# Fitting a Minibinder to a Basic Protein Surface

This site on the ribonuclease P protein component mixes lysines and arginines with exposed nonpolar side chains. The chemical problem is to make contacts that repay the cost of stripping water from its charged groups.

Target sequence: MGSLSLIPPLRRWKEALLSDHRFPRSSRICRKSDFQVVFEHGVRCSTRHLRAVVHEAGRDESRLGLAVSRKVGNAVVRNRLKRRLREIFRCEKGASPCHRDMILIPRPGCSDLDFQSLKLQVVELLSRSVSSKASR

Starting minibinder, 76 residues: QSPLDREDFRDFFIVVADAVNGGDSSVDLDGLDDSARAILEAAYAEASRRGRSSFDPDDEEVVEAAYRAYLRRRRQ

Predicted structure:
């Protein structure tokens, strides 16, 4: 049998592995000024449980930002939702017709969705053309 | 460029607040500038006036104080 001292407890090891699956900084909107540009210049779109702001910045890679209100849930609930949204974005961002900065803003009730239902709404937002959502 | 309206600012403010509250935020601490500090200082000042040691970014009085600081900086 293997030694327990060389393998962390299953729960902690699983959490460390999930941490390792966080997308790289190049896939994240990291600067406050970049968030501000997206909010000020981006196109709004939404699904039943998600709002989004999307900005085509001419980048070689799509990036994700998250704005999760405390109305969605407590810190545990919000952090779990963020991890799920990051995983979906990492896996599905190729559905977008172009590279873009996207900020996802969950509505109350979003955290109650099962993973597949959440994924479908994110994919819907990723596949939208931002030019069709421009308001005048 | 037009500044954010109050409701769009609220969403932006959540992002800024997450960077300092130690949440699972994508914003780097090195990405916070003087305008973000002004927004956060206004938020902390409002919470302190109400006897709190921290602020809730969904609190309407806190959002208003932060928004006024945002608008002030935006015009400069």

However plausible, the structures and binding effects described here are computed, not measured. Each trial edits the incumbent, the best design so far.

## Trial 1

Problem: Evaluate how D28→T/D58→N affects this binder compared with the starting design.

Solution: It probably underperforms the start, which remains the incumbent. Both edits neutralize loop carboxylates. Binder T28 keeps the backbone hydrogen bond to target C30 and adds one to K32, but loses the salt bridge to R25. Binder N58 loses a hydrogen bond to the backbone of target R70. Reduced charge complementarity is a likely cause.

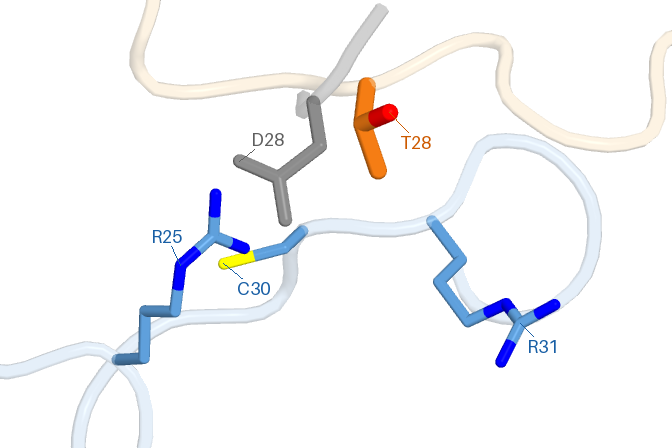
D28→T near target R25, C30 and R31, with the old side chain gray, the new one orange and target residues blue. The close-ups each come from a single predicted structure, whose polar contacts are dashed; a bond that most other predictions lack is treated as absent in the text.

## Trial 2

Problem: Is L29→P/S35→E deleterious to binding of the target?

Solution: No; it is predicted to be advantageous, and both edits carry forward. In binder helix 2, S35 hydrogen-bonds to target K32, whereas the longer, charged E35 lies against that lysine and forms a salt bridge. Binder position 29 makes no lasting contact either way, though proline may stiffen its loop. Neighboring D28 gains a salt bridge to target R28. Either edit could be responsible.

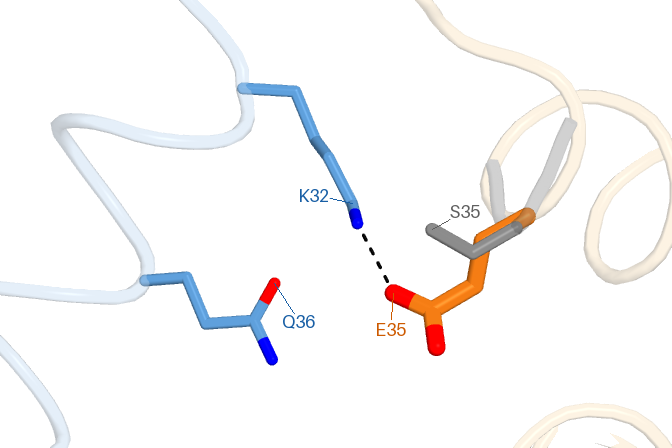
S35→E with target K32 and Q36.

## Trial 3

Problem: Is the A36→T/P57→Y variant better, worse, or the same as the incumbent?

Solution: Worse, by prediction, so it is dropped. In binder helix 2, A36 rests against target K32, but T36 only grazes it, and binder D33 and E35 stop packing there too. In the loop, Y57 contacts target R70 as proline does. Disturbed packing around target K32 may explain the loss.

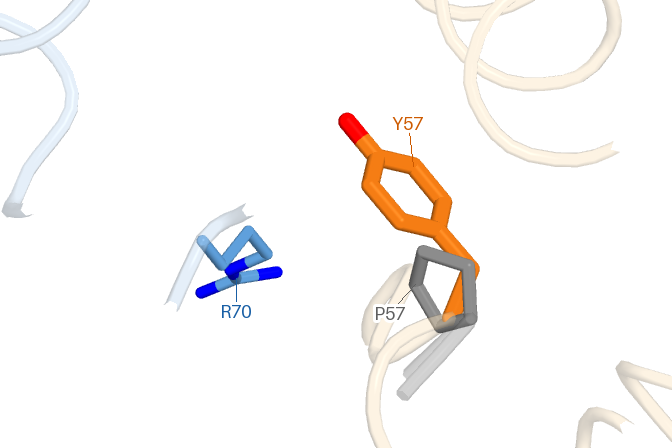
P57→Y beside target R70.

## Trial 4

Problem: Evaluate D33→N/E35→D against the incumbent.

Solution: It probably underperforms, and the incumbent stays. Binder loop position 33 and helix position 35 both lose their salt bridges to target K32. The shorter D35 is still acidic but hydrogen-bonds to target Q36 instead, suggesting that reach matters alongside charge.

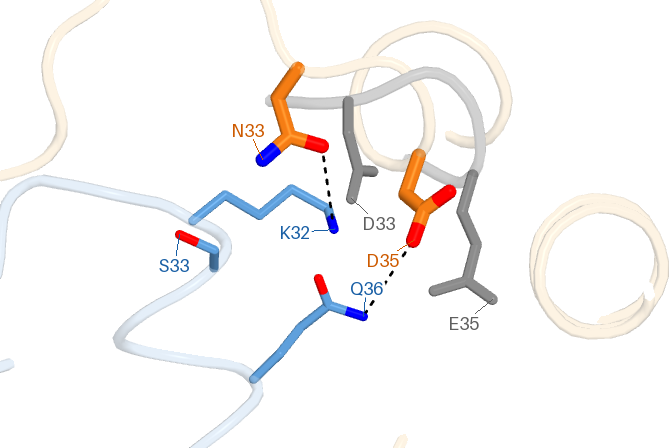
D33→N/E35→D with target K32, S33 and Q36.

## Trial 5

Problem: Is Q1→L/V27→I deleterious to binding?

Solution: No, it is computed to be about neutral, and is not adopted. The binder's first residue only brushes target E40 in either form. In the binder loop, I27 retains valine's contacts with target C30 and F35 and also reaches K32, without evident net benefit.

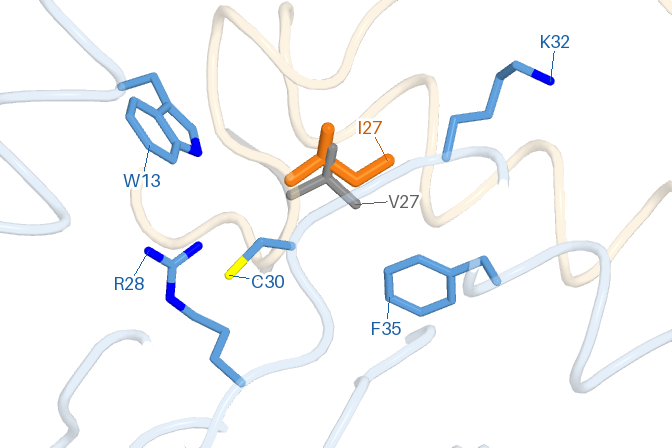
V27→I with target W13, R28, C30, K32 and F35, the old binder overlaid on the new pose.

## Trial 6

Problem: Does V16→F/P57→R bind better, worse, or the same as the incumbent?

Solution: Worse, as modelled, and neither edit is kept. Binder F16 in helix 1 adds a contact with target K32. In the loop, R57 hydrogen-bonds to the backbone of target V68 but brings positive charge near target R70 and R78. Repulsion may outweigh the gains, and packing against target V68 and S69 is also reduced.

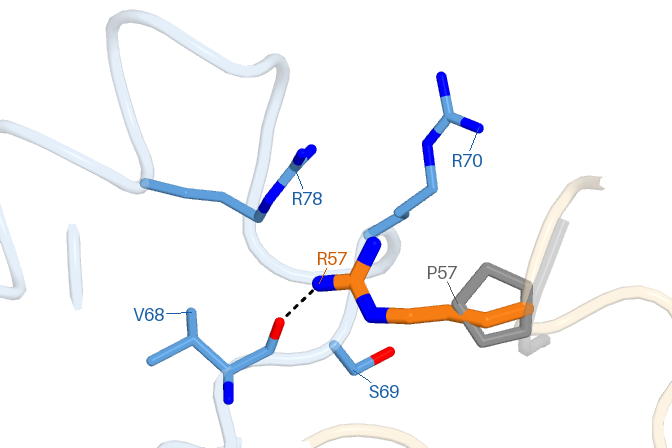
P57→R with target V68, S69, R70 and R78.

## Trial 7

Problem: Evaluate how D28→K/D33→G affects this binder.

Solution: It probably underperforms by a wide margin, leaving the incumbent in place. Reversing the charge at binder position 28 removes salt bridges to target R25 and R28, although the backbone bond to C30 survives. Binder G33 lets go of target K32, and the pose shifts. These loop acids together appear to position the binder.

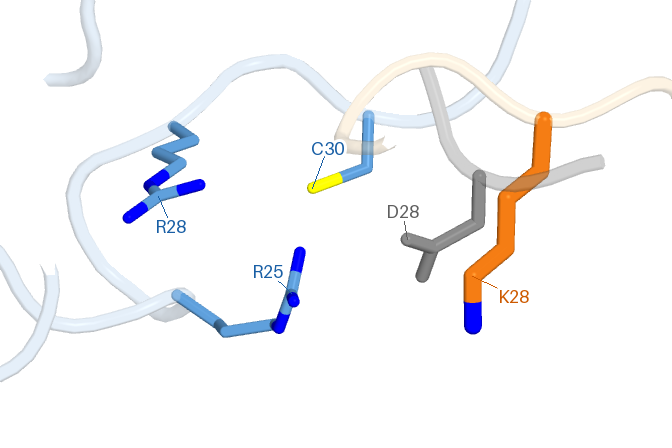
D28→K with target R25, R28 and C30.

## Trial 8

Problem: Is L4→F/S25→E deleterious to binding of the target?

Solution: Yes, it is predicted to be deleterious, and both loop edits are discarded. Binder F4 adds target Q36 to leucine's contacts with F39 and E40, while binder E25 loses serine's backbone hydrogen bond to target R28. The binder moves and its F12 leaves target F35, so the larger side chains may disrupt the existing fit.

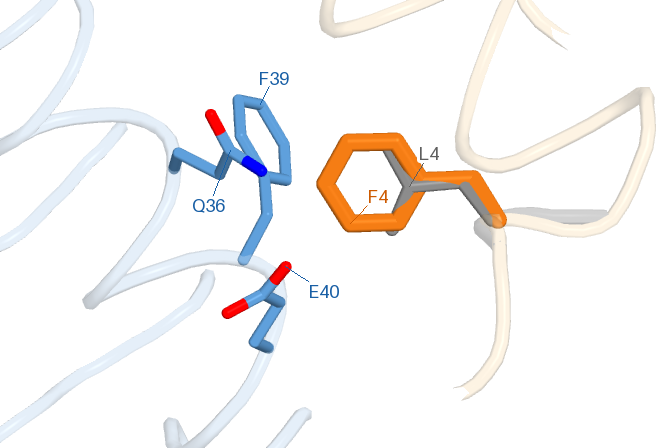
L4→F with target Q36, F39 and E40, the old binder overlaid on the new pose.

## Trial 9

Problem: Is the V27→L/G31→D variant better, worse, or the same as the incumbent?

Solution: Better, by prediction, and it becomes the incumbent. In the binder loop, L27 keeps target F35 and trades C30 for R31 and K32. Binder D31 bonds to the backbone of target K32, as glycine does, and also lies against target R31. Leucine's shape may fit better, or the added acid may suit its basic neighbors; the trial cannot separate these effects.

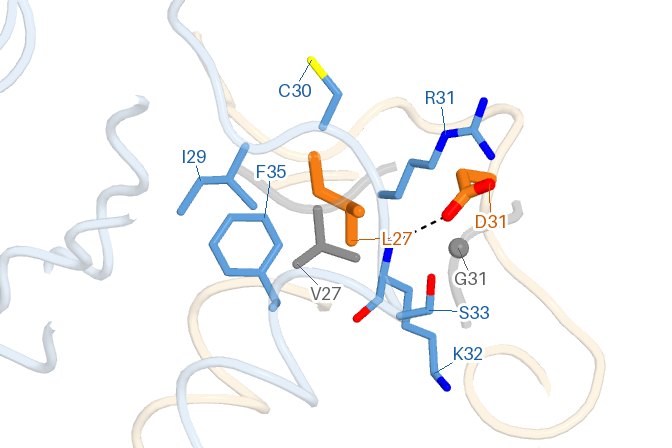
V27→L/G31→D with target I29, C30, R31, K32, S33 and F35.

## Trial 10

Problem: Evaluate F12→H/E35→L against the incumbent.

Solution: It probably falls far short, and is dropped. Binder F12 in helix 1 nestles among target K32, F35, Q36 and F39; the smaller, more polar histidine loses F35. Binder L35 forfeits glutamate's salt bridge to target K32 and hydrogen bond to Q36. Both the nonpolar and polar losses plausibly contribute.

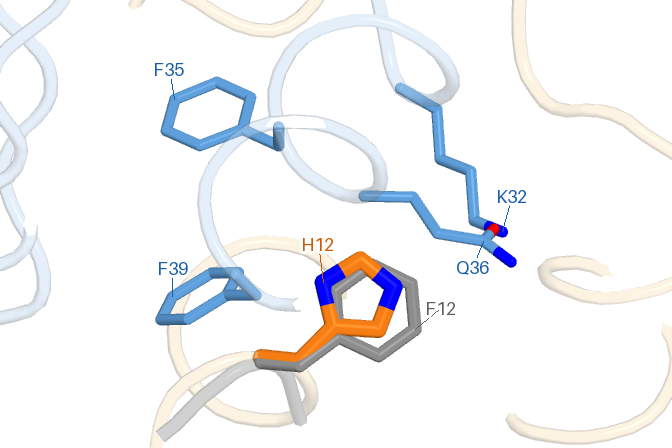
F12→H with target K32, F35, Q36 and F39.

## Trial 11

Problem: Is L4→Y/F12→Y deleterious to binding?

Solution: Yes, it is predicted to be strongly deleterious, so the incumbent stays. Binder Y12 loses target F35 and Q36, while binder Y4 exchanges target E40 for Q36. The salt bridge from binder R74 to target E40 also disappears. The hydroxyl on Y12 may fit poorly beside the target's phenylalanines, though Y4 could share the blame.

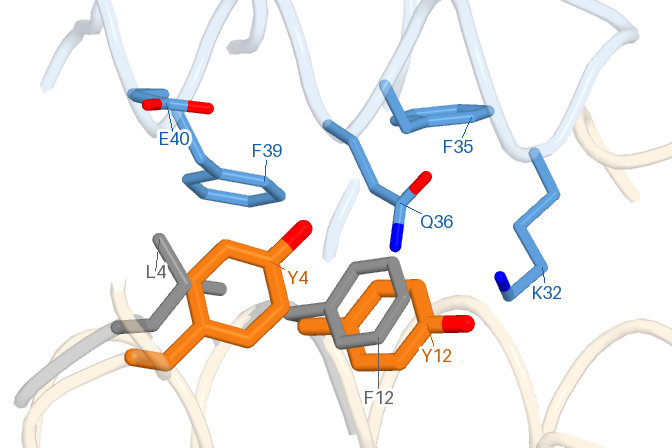
L4→Y/F12→Y with target K32, F35, Q36, F39 and E40.

## Trial 12

Problem: Does V15→A/R74→Y bind better, worse, or the same as the incumbent?

Solution: Far worse, as modelled, and neither edit is kept. In binder helix 1, A15 still touches target F35 but no longer reaches A67. In helix 3, Y74 replaces the salt bridge to target E40 with a hydrogen bond to Q36. The pose changes, perhaps because separate anchors loosen together.

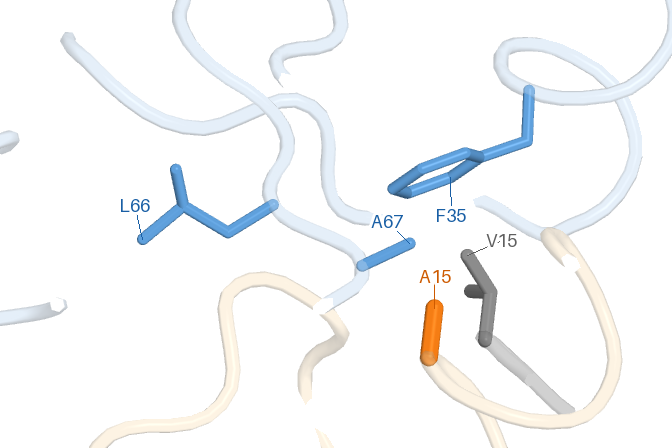
V15→A with target F35, L66 and A67.

## Trial 13

Problem: Evaluate how E35→A/Y44→I affects this binder.

Solution: It probably underperforms the incumbent, and both helix 2 edits are discarded. Binder A35 cannot form glutamate's bonds to target K32 and Q36, and binder I44 loses tyrosine's contact with target L6. A new salt bridge from binder D56 to target R70 apparently fails to compensate.

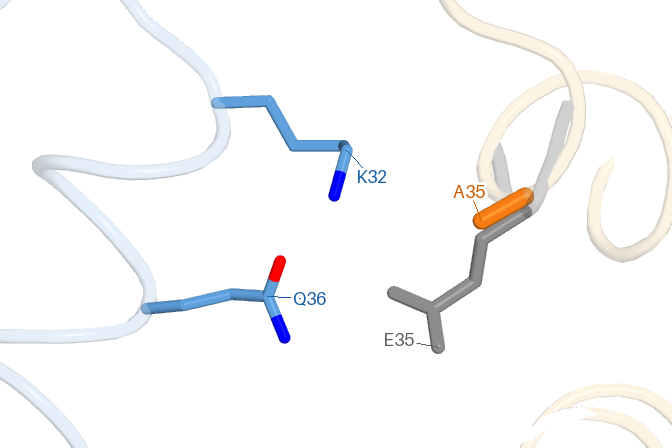
E35→A with target K32 and Q36.

## Trial 14

Problem: Is L27→W/Y44→N deleterious to binding of the target?

Solution: Yes, it is expected to be deleterious, and the incumbent stays. Binder W27 contacts target K32 and F35 but loses R31, and binder N44 gives up target L6. Tryptophan may be too bulky here, although losing Y44, as in trial 13, could also explain the result.

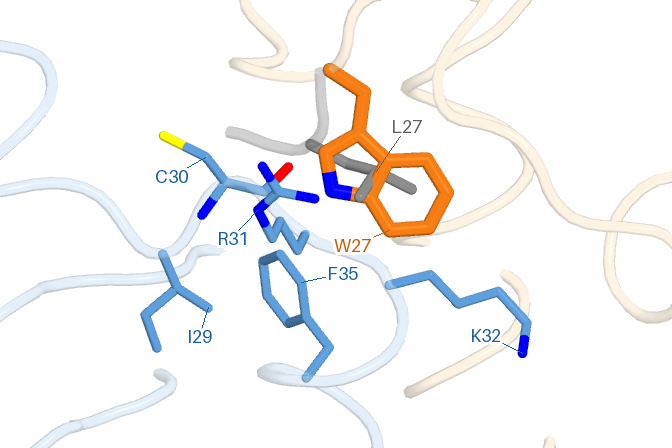
L27→W with target I29, C30, R31, K32 and F35.

## Trial 15

Problem: Is the A19→H/Y70→V variant better, worse, or the same as the incumbent?

Solution: Worse, by prediction, so it is dropped. Binder H19 in helix 1 skims target L10 and R11, where alanine has no stable contact. Binder V70 in helix 3 loses only a marginal contact with target Q36. Elsewhere, binder L27 leaves target K32, while contacts form with target N79 and L10. These mixed changes do not clearly explain the outcome.

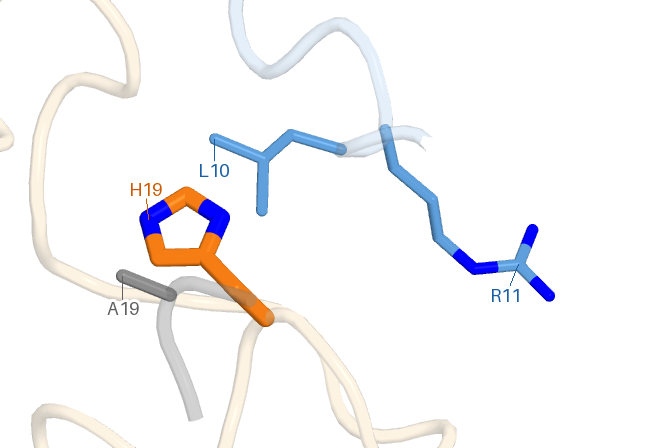
A19→H with target L10 and R11.

## Trial 16

Problem: Evaluate L27→S/D33→W against the incumbent.

Solution: It probably underperforms severely, and is not adopted. Neither new loop residue holds on to the target. Small, polar S27 abandons target R31, K32 and F35, while W33 loses the salt bridge to target K32. Binder E35 loses its own bridge too, suggesting that the arrangement around this lysine is interdependent.

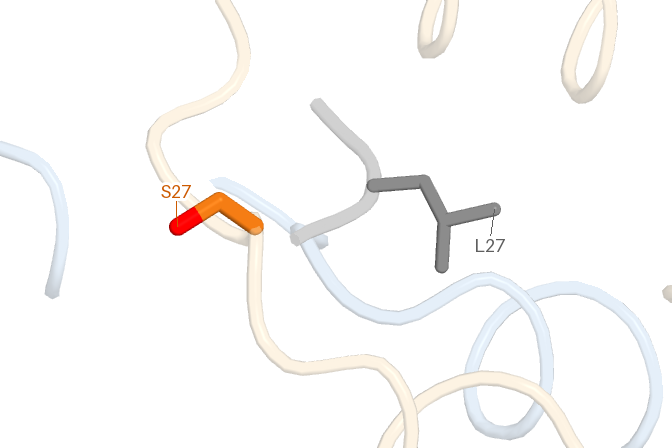
L27→S, with the old binder overlaid on the new pose.

## What the target wants

The best design by predicted binding carries V27→L/L29→P/G31→D/S35→E, from trials 2 and 9, and its interface is modelled with confidence.

Final sequence: QSPLDREDFRDFFIVVADAVNGGDSSLDPDDLDDEARAILEAAYAEASRRGRSSFDPDDEEVVEAAYRAYLRRRRQ

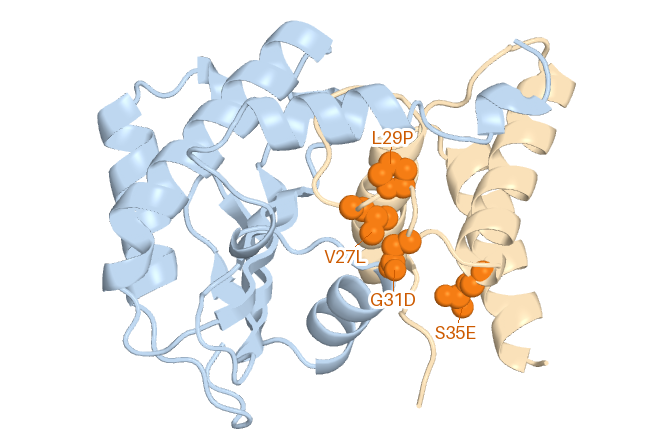
The final complex, with the target pale blue, the binder pale orange and side chains that differ from the start as orange spheres.

Because the edits come in pairs, preferences at single positions are inferences. The predictions favor a closely fitted nonpolar center: phenylalanine at binder position 12, valine at 15 and a medium aliphatic residue such as leucine at 27, all meeting target F35. Binder L4 and Y44 add packing against target F39 and L6, respectively.

Around this center, they favor complementary charges with enough reach. Binder D33 and E35 pair with target K32, binder D28 pairs with target R25, and binder D31 lies against target R31. Binder R74 answers the acidic target E40. The binder's D8, D11, D18 and D24 also form salt bridges but remain untested.

The predictions disfavor removing the binder's interface acids, shortening its E35, placing positive charge near target R70 and R78, or putting polar groups in the nonpolar center. Larger aromatic residues at binder positions 4, 16 and 27 appear only in variants predicted to bind less well, even when they add contacts.